The target is a polymerase beta nucleotidyltransferase domain-containing protein with this sequence: MELEKLPKSIQDELNIAKEIILTAGAKEIYIFGSIARGDYSDNSDIDLAIIGLEKSKFFHVYGELLEKLRHDIDVIGLDYDNEFSTELKKSGTLIRVA

The starting binder is a nanobody (VHH) with this sequence: QVQLQESGGGLVQAGGSLKLSCTASGLTGIILFMGWFRQIARKKREFVASIYNENGRPNYLDSVKGRFIISRDDAKNTLYLQMNSLKPEDTAVYYCAADARVRDGDIPIIKLYWGQGTQVTVSS

Backbone model:
């Protein structure tokens, strides 16, 4: 999927999310879920997977995203649970956005 | 799934203290993080404090650091927030939150669950 083809509203929201997450120390950010599958609208939930964010900072980052973004957000720590990370890599679509 | 029930809110004078409780039930073994958020009138929810269940490590919003103490009683599946030196700007609906592993179709995700909220009102 080409990220520049996403609706402007989603692109703007992804840019805000990337700044917050990277500033908090994360190494990598991916999208998954409906947006990554190409099954989206302007108001679709934004599903994010993060690598390298310190676990103690996770709720702080989640709270900043909830405060700053208009879309409903689901966020996961992809490297926090090996079983979950493995299963998502096998069966899910991950598109790197940072 | 996960169900969260808050208690302990109320009216308190500035400088006073309250202790909030949040009891988790249901599939509590899948909970990774618990924490507190608050919603000040006409604002979006903001993070207040969290605890990582595996090692008990807390994290706090800067403006509450030193005044609020988050803790967990594992035997009771209960999260606490001891709020001291309360200020009128702490007036909000306080929500318990739990970050739990669930599946979205075939994709495992971590999803944030919310309690119903408890009102804290700090009068001057």
């Amino acid at each position: 999927m080409e990220l520049e083809k996403l609706p402007k509203s989603i692109q703007d929201e992804l840019n805000i999310a990337k700044e917050i997450i990277l500033t908090a120390g994360a190494k990598e950010i991916y999208i998954f879920g409906s947006i990554a599958r190409g099954d989206y609208s302007d108001n679709s939930d934004i599903d994010l997977a993060i690598i390298g964010l310190e676990k103690s900072k996770f709720f702080h980052v989640y709270g900043e995203l909830l405060e700053k973004l208009r879309h409903d957000i689901d966020v996961i720590g992809l490297d926090y649970d090996n079983e979950f990370s493995t299963e998502l890599k096998k069966s899910g679509t991950l598109i790197r956005v940072a | 799934q996960v169900q969260l029930q808050e208690s302990g809110g109320g009216l308190v004078q500035a400088g006073g203290s309250l202790k909030l409780s949040c009891t988790a039930s249901g599939l509590t073994g899948i909970i990774l993080f618990m924490g507190w958020f608050r919603q000040i009138a006409r604002k979006k929810r903001e993070f207040v404090a969290s605890i990582y269940n595996e090692n008990g490590r807390p994290n706090y919003l800067d403006s509450v650091k030193g005044r609020f103490i988050i803790s967990r009683d594992d035997a009771k599946n209960t999260l606490y927030l001891q709020m001291n030196s309360l200020k009128p700007e702490d007036t909000a609906v306080y929500y318990c939150a739990a970050d739990a592993r669930v599946r979205d179709g075939d994709i495992p995700i971590i999803k944030l669950y919310w309690g119903q909220g408890t009102q804290v009102t700090v009068s001057s």

Residues are numbered sequentially along each chain, not by an antibody scheme. All structures and shifts in binding described here are computed, and none has been checked by experiment.

The site centres on a target helix carrying Lys55, Ser56, Phe58, Phe59, Tyr62 and Leu66. It also takes in the target's strand from Asp74 to Gly77, a loop with Tyr80 and Asp81, and a second helix with Phe84 and Glu87. The starting nanobody surrounds target Phe59 with side chains from all three CDRs and the framework, while CDR3 also reaches the strand and the second helix.

The first variant is Phe33Lys in CDR1, where the original ring rests against target Lys55, Phe58, Phe59 and Tyr80. In silico, this change should lower affinity for the target. No reliable pose emerges, so there are no new contacts to inspect. A positive charge is probably unwelcome among aromatic rings and beside another lysine. The starting design stays.

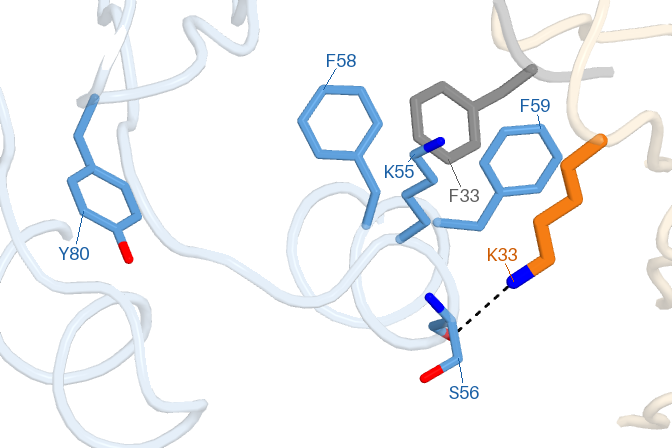
Phe33Lys, with the old side chain in gray, the new one in orange, and target residues including Lys55, Phe58, Phe59 and Tyr80 in blue. Dashes in these pictures mark polar contacts in a single prediction; the description keeps to bonds found in a majority of the models.

The next variant combines Phe33Ile with Ala97Phe, Arg103Lys and Leu112Trp in CDR3. Phe33 sits in the aromatic patch just described, Ala97 grazes target Phe59, Arg103 forms a salt bridge with target Glu87, and Leu112 lies against target Phe59 and Tyr62. The model predicts impaired binding, again without a dependable pose, and the set is dropped. Added bulk around target Phe59 may crowd the interface, but no single change can be blamed.

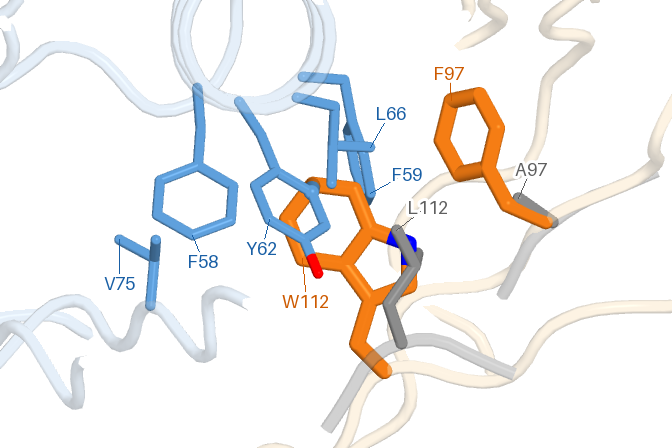
Leu112Trp and Ala97Phe near target Phe58, Phe59, Tyr62 and Leu66.

Ile107Leu alters a CDR3 residue that only brushes target Arg37 and Leu88. When you put it into the binder, predicted affinity holds. Leucine skims target Glu87 and Ser91 instead, and binder Arg103 gains a salt bridge to target Glu83 while some packing is lost elsewhere. Swapping similar side chains at a loose edge appears to matter little, and Ile107 stays.

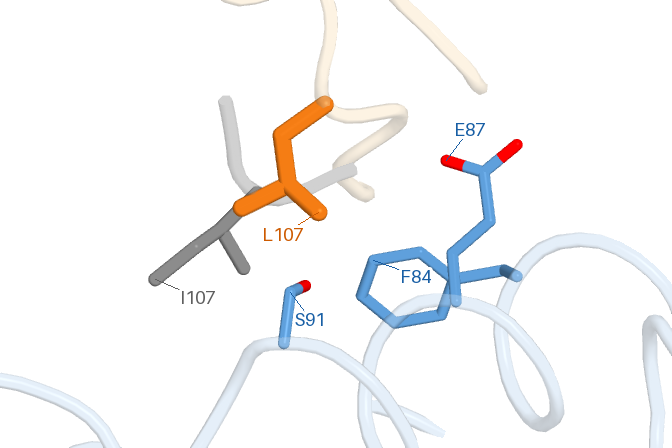
Ile107Leu, with the old binder laid onto the new pose, beside target Phe84, Glu87 and Ser91.

Ile110Pro replaces a CDR3 side chain that leans on Ile76 in the target's strand. In silico, it should raise affinity. Proline keeps that contact and also reaches target Phe84, although binder Arg103 loses its salt bridge to target Glu87. The compact ring restricts the backbone and may hold the loop in a shape that suits this hydrophobic surface. This becomes the best design so far.

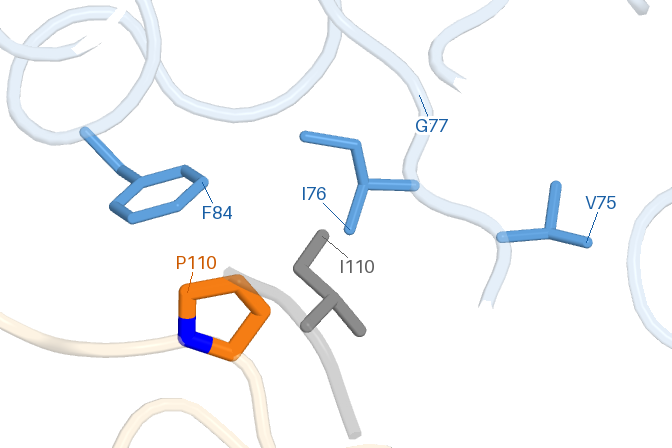
Ile110Pro beside target Val75, Ile76, Gly77 and Phe84.

On that background, Phe33Asn removes the ring touching target Lys55, Phe58, Phe59 and Tyr80. The model output is improved binding. Asparagine still meets target Phe59 and adds a hydrogen bond to the backbone of target Lys55, while binder Phe37 and Tyr52 gain contact with target Tyr62 and Ser56, respectively. A small, neutral hydrogen-bond donor may let the nanobody settle better against the helix. Asn33 is carried forward with Pro110.

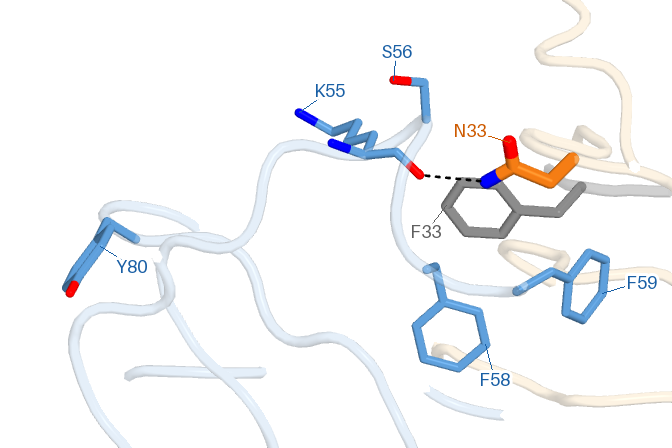
Phe33Asn among target Lys55, Ser56, Phe58, Phe59 and Tyr80.

Leu32Asn, Gly35Phe, Asn59Gln and Pro108Gly are made together. Beforehand, Leu32 contacts target Lys55, Asn59 hydrogen-bonds to the backbone of target Ser56, and Gly35 and Pro108 lightly touch target Phe59 and Phe84, respectively. When you put these into the binder, predicted affinity falls sharply, and the complex cannot be placed with confidence. There may be no room for a ring at position 35, though the other changes could also contribute. None is kept.

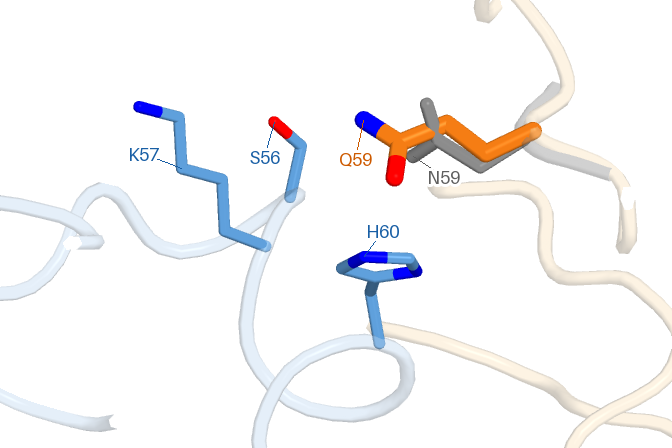
Asn59Gln, with the variant laid onto the earlier design's pose, near target Ser56, Lys57 and His60.

Leu112Asn puts a polar group where leucine lies against target Phe59 and Tyr62. In silico, it should raise affinity. The asparagine contacts target Phe58 and hydrogen-bonds to the backbone of target Val75, although binder Phe37 loses touch with target Tyr62. The likely advantage is that an amide can pair with the strand's backbone, which a leucine side chain cannot do. Asn112 joins Asn33 and Pro110 in the best design so far.

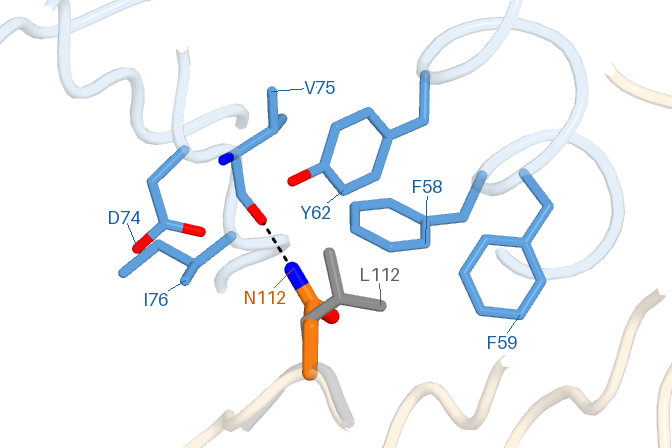
Leu112Asn with target Phe58, Phe59, Tyr62 and the strand from Asp74 to Ile76.

Asn33Tyr enlarges the residue that bonds to the backbone of target Lys55 and touches target Phe59. The model predicts severely impaired binding. Tyrosine retains both interactions and adds packing against target Lys55 and Tyr80, but contacts rearrange elsewhere: binder Tyr52 leaves target Ser56, and binder Ile107 leaves target Glu83 and Phe84. The large ring probably disturbs how the nanobody sits, so richer local contacts can mislead. Asn33 stays.

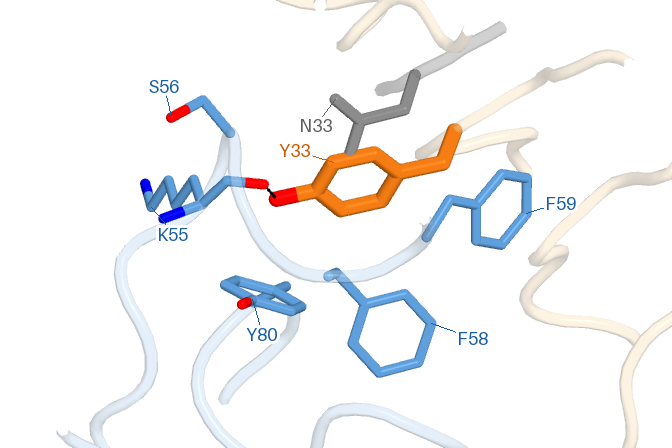
Asn33Tyr among target Lys55, Phe58, Phe59 and Tyr80.

Asn59Ala trims a CDR2 residue that, in the best design so far, only grazes target Ser56. When you make this change, expected affinity holds. Alanine has no persistent contact with the target, which suggests that the asparagine contributes little here. The change is not adopted.

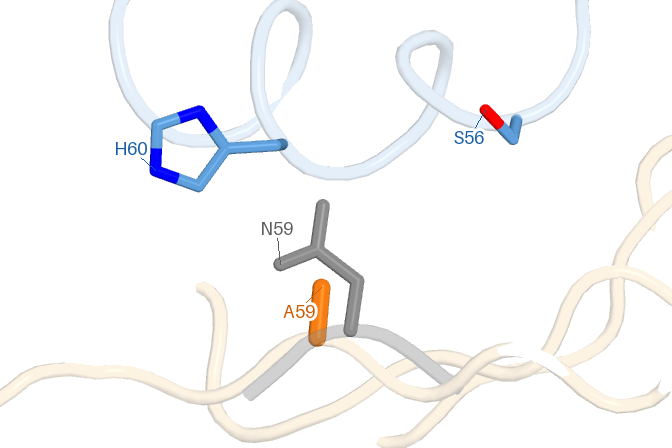
Asn59Ala near target Ser56 and His60.

Another variant combines Leu32Gln, Asp99Phe, Pro108Asp and Pro110Phe. Leu32 and Pro108 brush target Lys55 and Phe84, respectively, while Asp99 rests on target Phe58 and Phe59, and Pro110 on target Ile76 and Phe84. In silico, the combination should lower affinity greatly. Gln32 and both new rings all contact target Lys55, and Asp108 has no steady partner. Phe110 makes a backbone hydrogen bond with target Gly77 but gives up the proline's hydrophobic contacts. That loss is a plausible cause, though it is not isolated, and the variant is set aside.

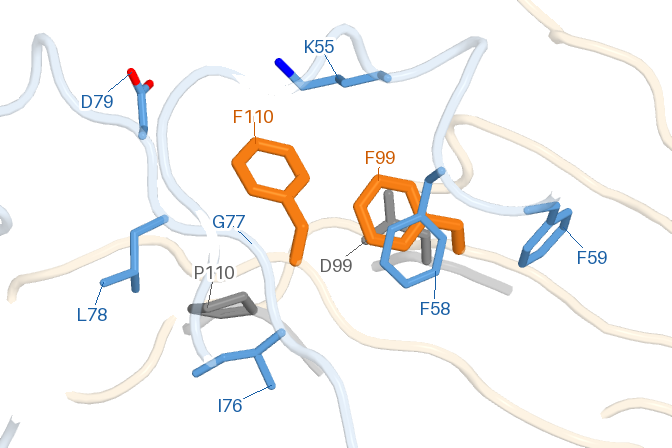
Pro110Phe and Asp99Phe with target Lys55, Phe58, Phe59, Ile76, Gly77 and Asp79.

Tyr52Glu places an acid in CDR2, where tyrosine lies along target Lys55 and Ser56. The model output is essentially unaltered binding. Glutamate touches the same residues without forming a salt bridge to the lysine, and binder Arg57 regains contact with target Ser56. The aromatic ring seems dispensable, but with nothing gained, Tyr52 stays.

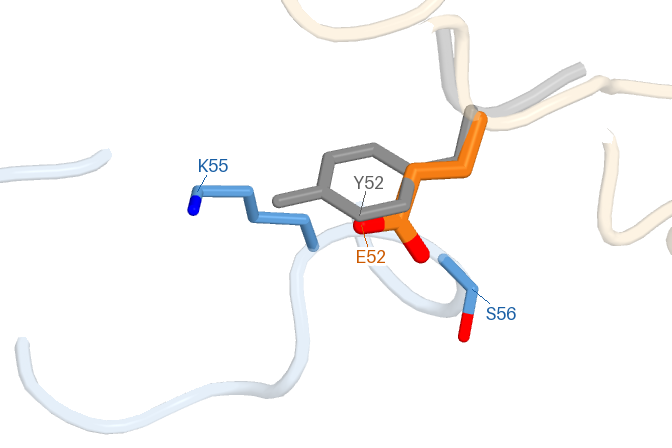
Tyr52Glu beside target Lys55 and Ser56.

Asn33Asp preserves the shape of the residue that touches target Phe59 and bonds to the backbone of target Lys55, while making it negative. When you put it into the binder, predicted affinity falls. Aspartate still meets Phe59, but the hydrogen bond disappears, and binder Pro110 loses contact with target Ile76. A carboxylate cannot donate a hydrogen bond as an amide can, which probably explains the difference. Asn33 is retained.

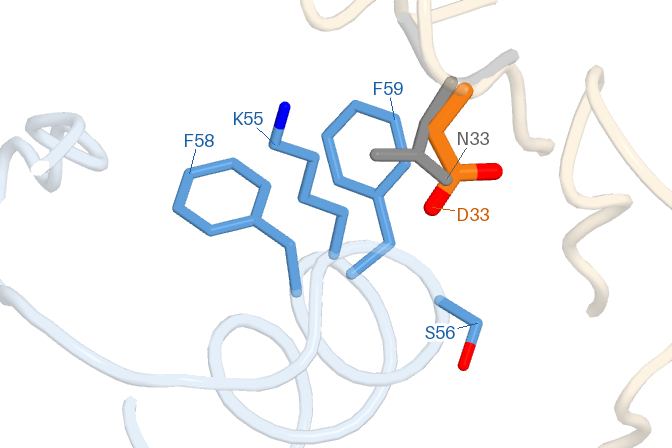
Asn33Asp among target Lys55, Ser56, Phe58 and Phe59.

Tyr52Leu exchanges the ring lying on target Lys55 and Ser56 for an aliphatic side chain. In silico, it should not appreciably alter affinity. Leucine keeps both contacts, and binder Glu54 forms a salt bridge with target Lys55 to no evident net benefit. Position 52 appears to accept quite different chemistries. The best design so far is unchanged.

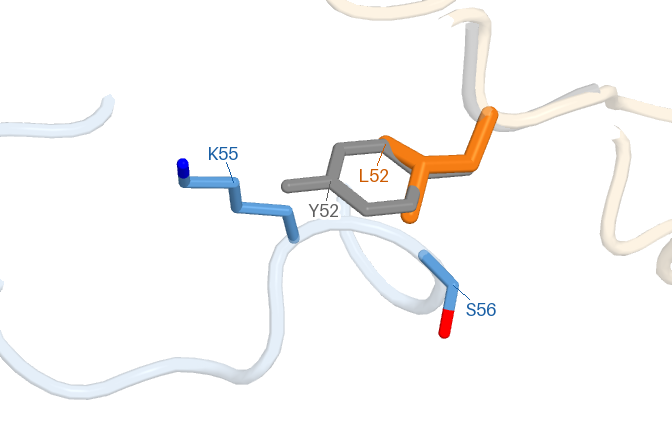
Tyr52Leu beside target Lys55 and Ser56.

Asn33Phe restores the starting residue in place of the amide that engages target Phe59 and the backbone of target Lys55. The model predicts impaired binding. The ring recovers its original contacts, but the hydrogen bond goes and the pose shifts. As with tyrosine here, binder Tyr52 parts from target Ser56, and binder Ile107 from target Glu83 and Phe84. This supports the idea that bulk at position 33 unsettles the wider interface, and Asn33 stays.

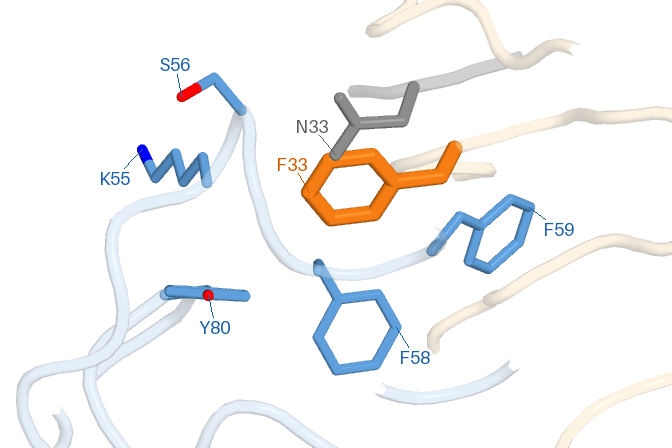
Asn33Phe among target Lys55, Phe58, Phe59 and Tyr80.

Gly29Phe, Tyr52Phe, Asp99His and Pro108Trp come as one variant. Gly29 has no stable target contact, Tyr52 lies on target Lys55 and Ser56, Asp99 rests on target Phe58 and Phe59, and Pro108 skims target Phe84. When you put these into the binder, predicted affinity rises. His99 keeps the aromatic contacts, reaches target Ile76 and hydrogen-bonds to the backbone of target Gly77, a partner that binder Arg101 gives up. Phe29 remains unengaged, Phe52 keeps the tyrosine's contacts, and Trp108 only brushes target Asp81 and Phe84. Histidine may suit these nonpolar surroundings better than aspartate, but the gain belongs to the set. All four changes enter the best design so far.

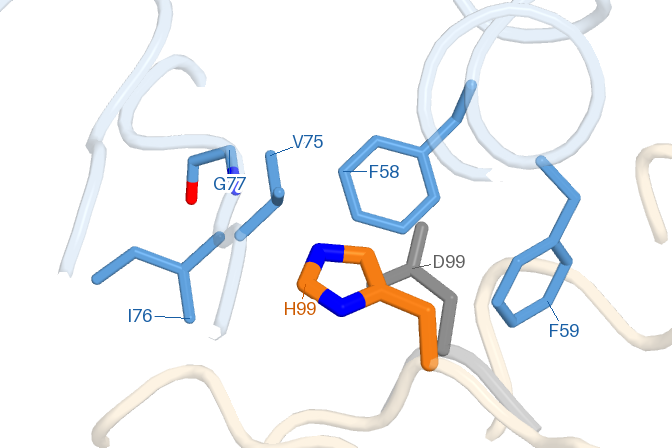
Asp99His with target Phe58, Phe59, Val75, Ile76 and Gly77.

Pro110Glu replaces the proline now nestled against target Ile76, Asp81 and Phe84. In silico, it should lower affinity. Glutamate trades those contacts for a salt bridge with target Lys55, a backbone hydrogen bond with target Gly77 and packing against target Tyr80, and it lands close to the negative charge of target Asp79. Repulsion and lost hydrophobic packing probably outweigh the new bonds. Pro110 stays.

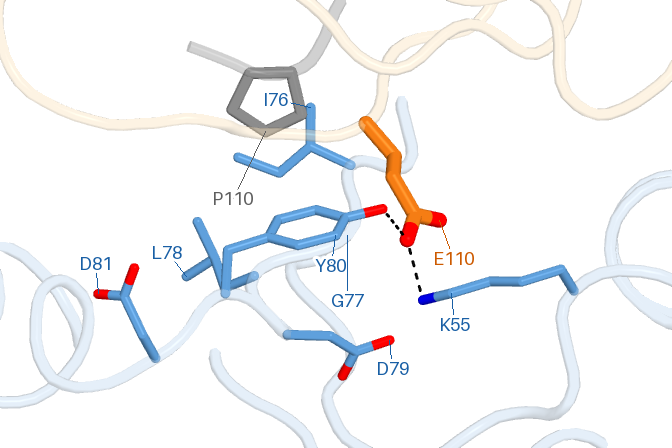
Pro110Glu with target Lys55, Ile76, Gly77, Asp79 and Tyr80.

Ile109His alters the neighbouring CDR3 residue, which leans on target Phe84. The model output is impaired binding. Histidine still touches Phe84, but binder Ile107 no longer does, and binder Arg57 loses its salt bridge with target Glu54 and its contact with target Ser56. A more polar ring may loosen the hydrophobic cluster, though the local contacts do not explain the losses in CDR2. Ile109 is kept.

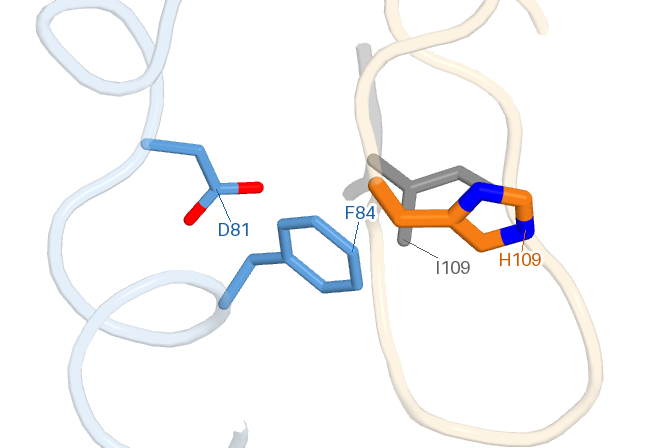
Ile109His near target Asp81 and Phe84.

The best design overall carries Gly29Phe, Phe33Asn, Tyr52Phe, Asp99His, Pro108Trp, Ile110Pro and Leu112Asn. It is predicted to bind far better than the starting nanobody, and its interface is modelled with confidence. Its sequence is: QVQLQESGGGLVQAGGSLKLSCTASGLTFIILNMGWFRQIARKKREFVASIFNENGRPNYLDSVKGRFIISRDDAKNTLYLQMNSLKPEDTAVYYCAAHARVRDGDIWIPKNYWGQGTQVTVSS

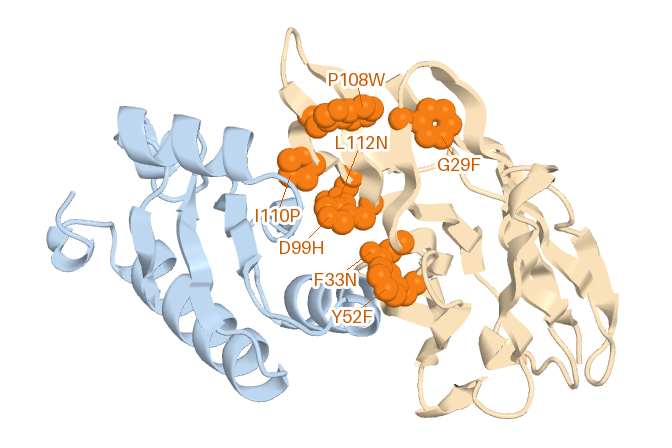
The whole final complex, with the target in pale blue, the binder in pale orange and the side chains that differ from the start as orange spheres.

Against this target, the predictions favor a binder that covers the hydrophobic side chains and hydrogen-bonds to the backbone beside them. Framework residues Phe37, Phe47 and Trp114 cover the helix bearing target Phe59, Tyr62 and Leu66, while binder Ile107, Ile109 and Pro110 gather around target Phe84. Position 110 does best with compact, rigid proline, and position 109 prefers isoleucine to histidine. Small neutral amides are favored at binder positions 33 and 112, where they bond to the backbone of target Lys55 and Val75. His99 similarly reaches target Gly77, although it is supported only as part of a combination. Binder Arg57 and Arg101 add salt bridges to target Glu54 and Asp81.

Binder positions 52, 59 and 107 tolerate the single changes tried. The predictions disfavor an aromatic ring or a charge at position 33, an acid at position 110 and, less certainly, large rings in place of the small residues at 35 and 97 beside target Phe59. They give little reward to a new salt bridge or extra packing when it costs the fit of the rest of the interface.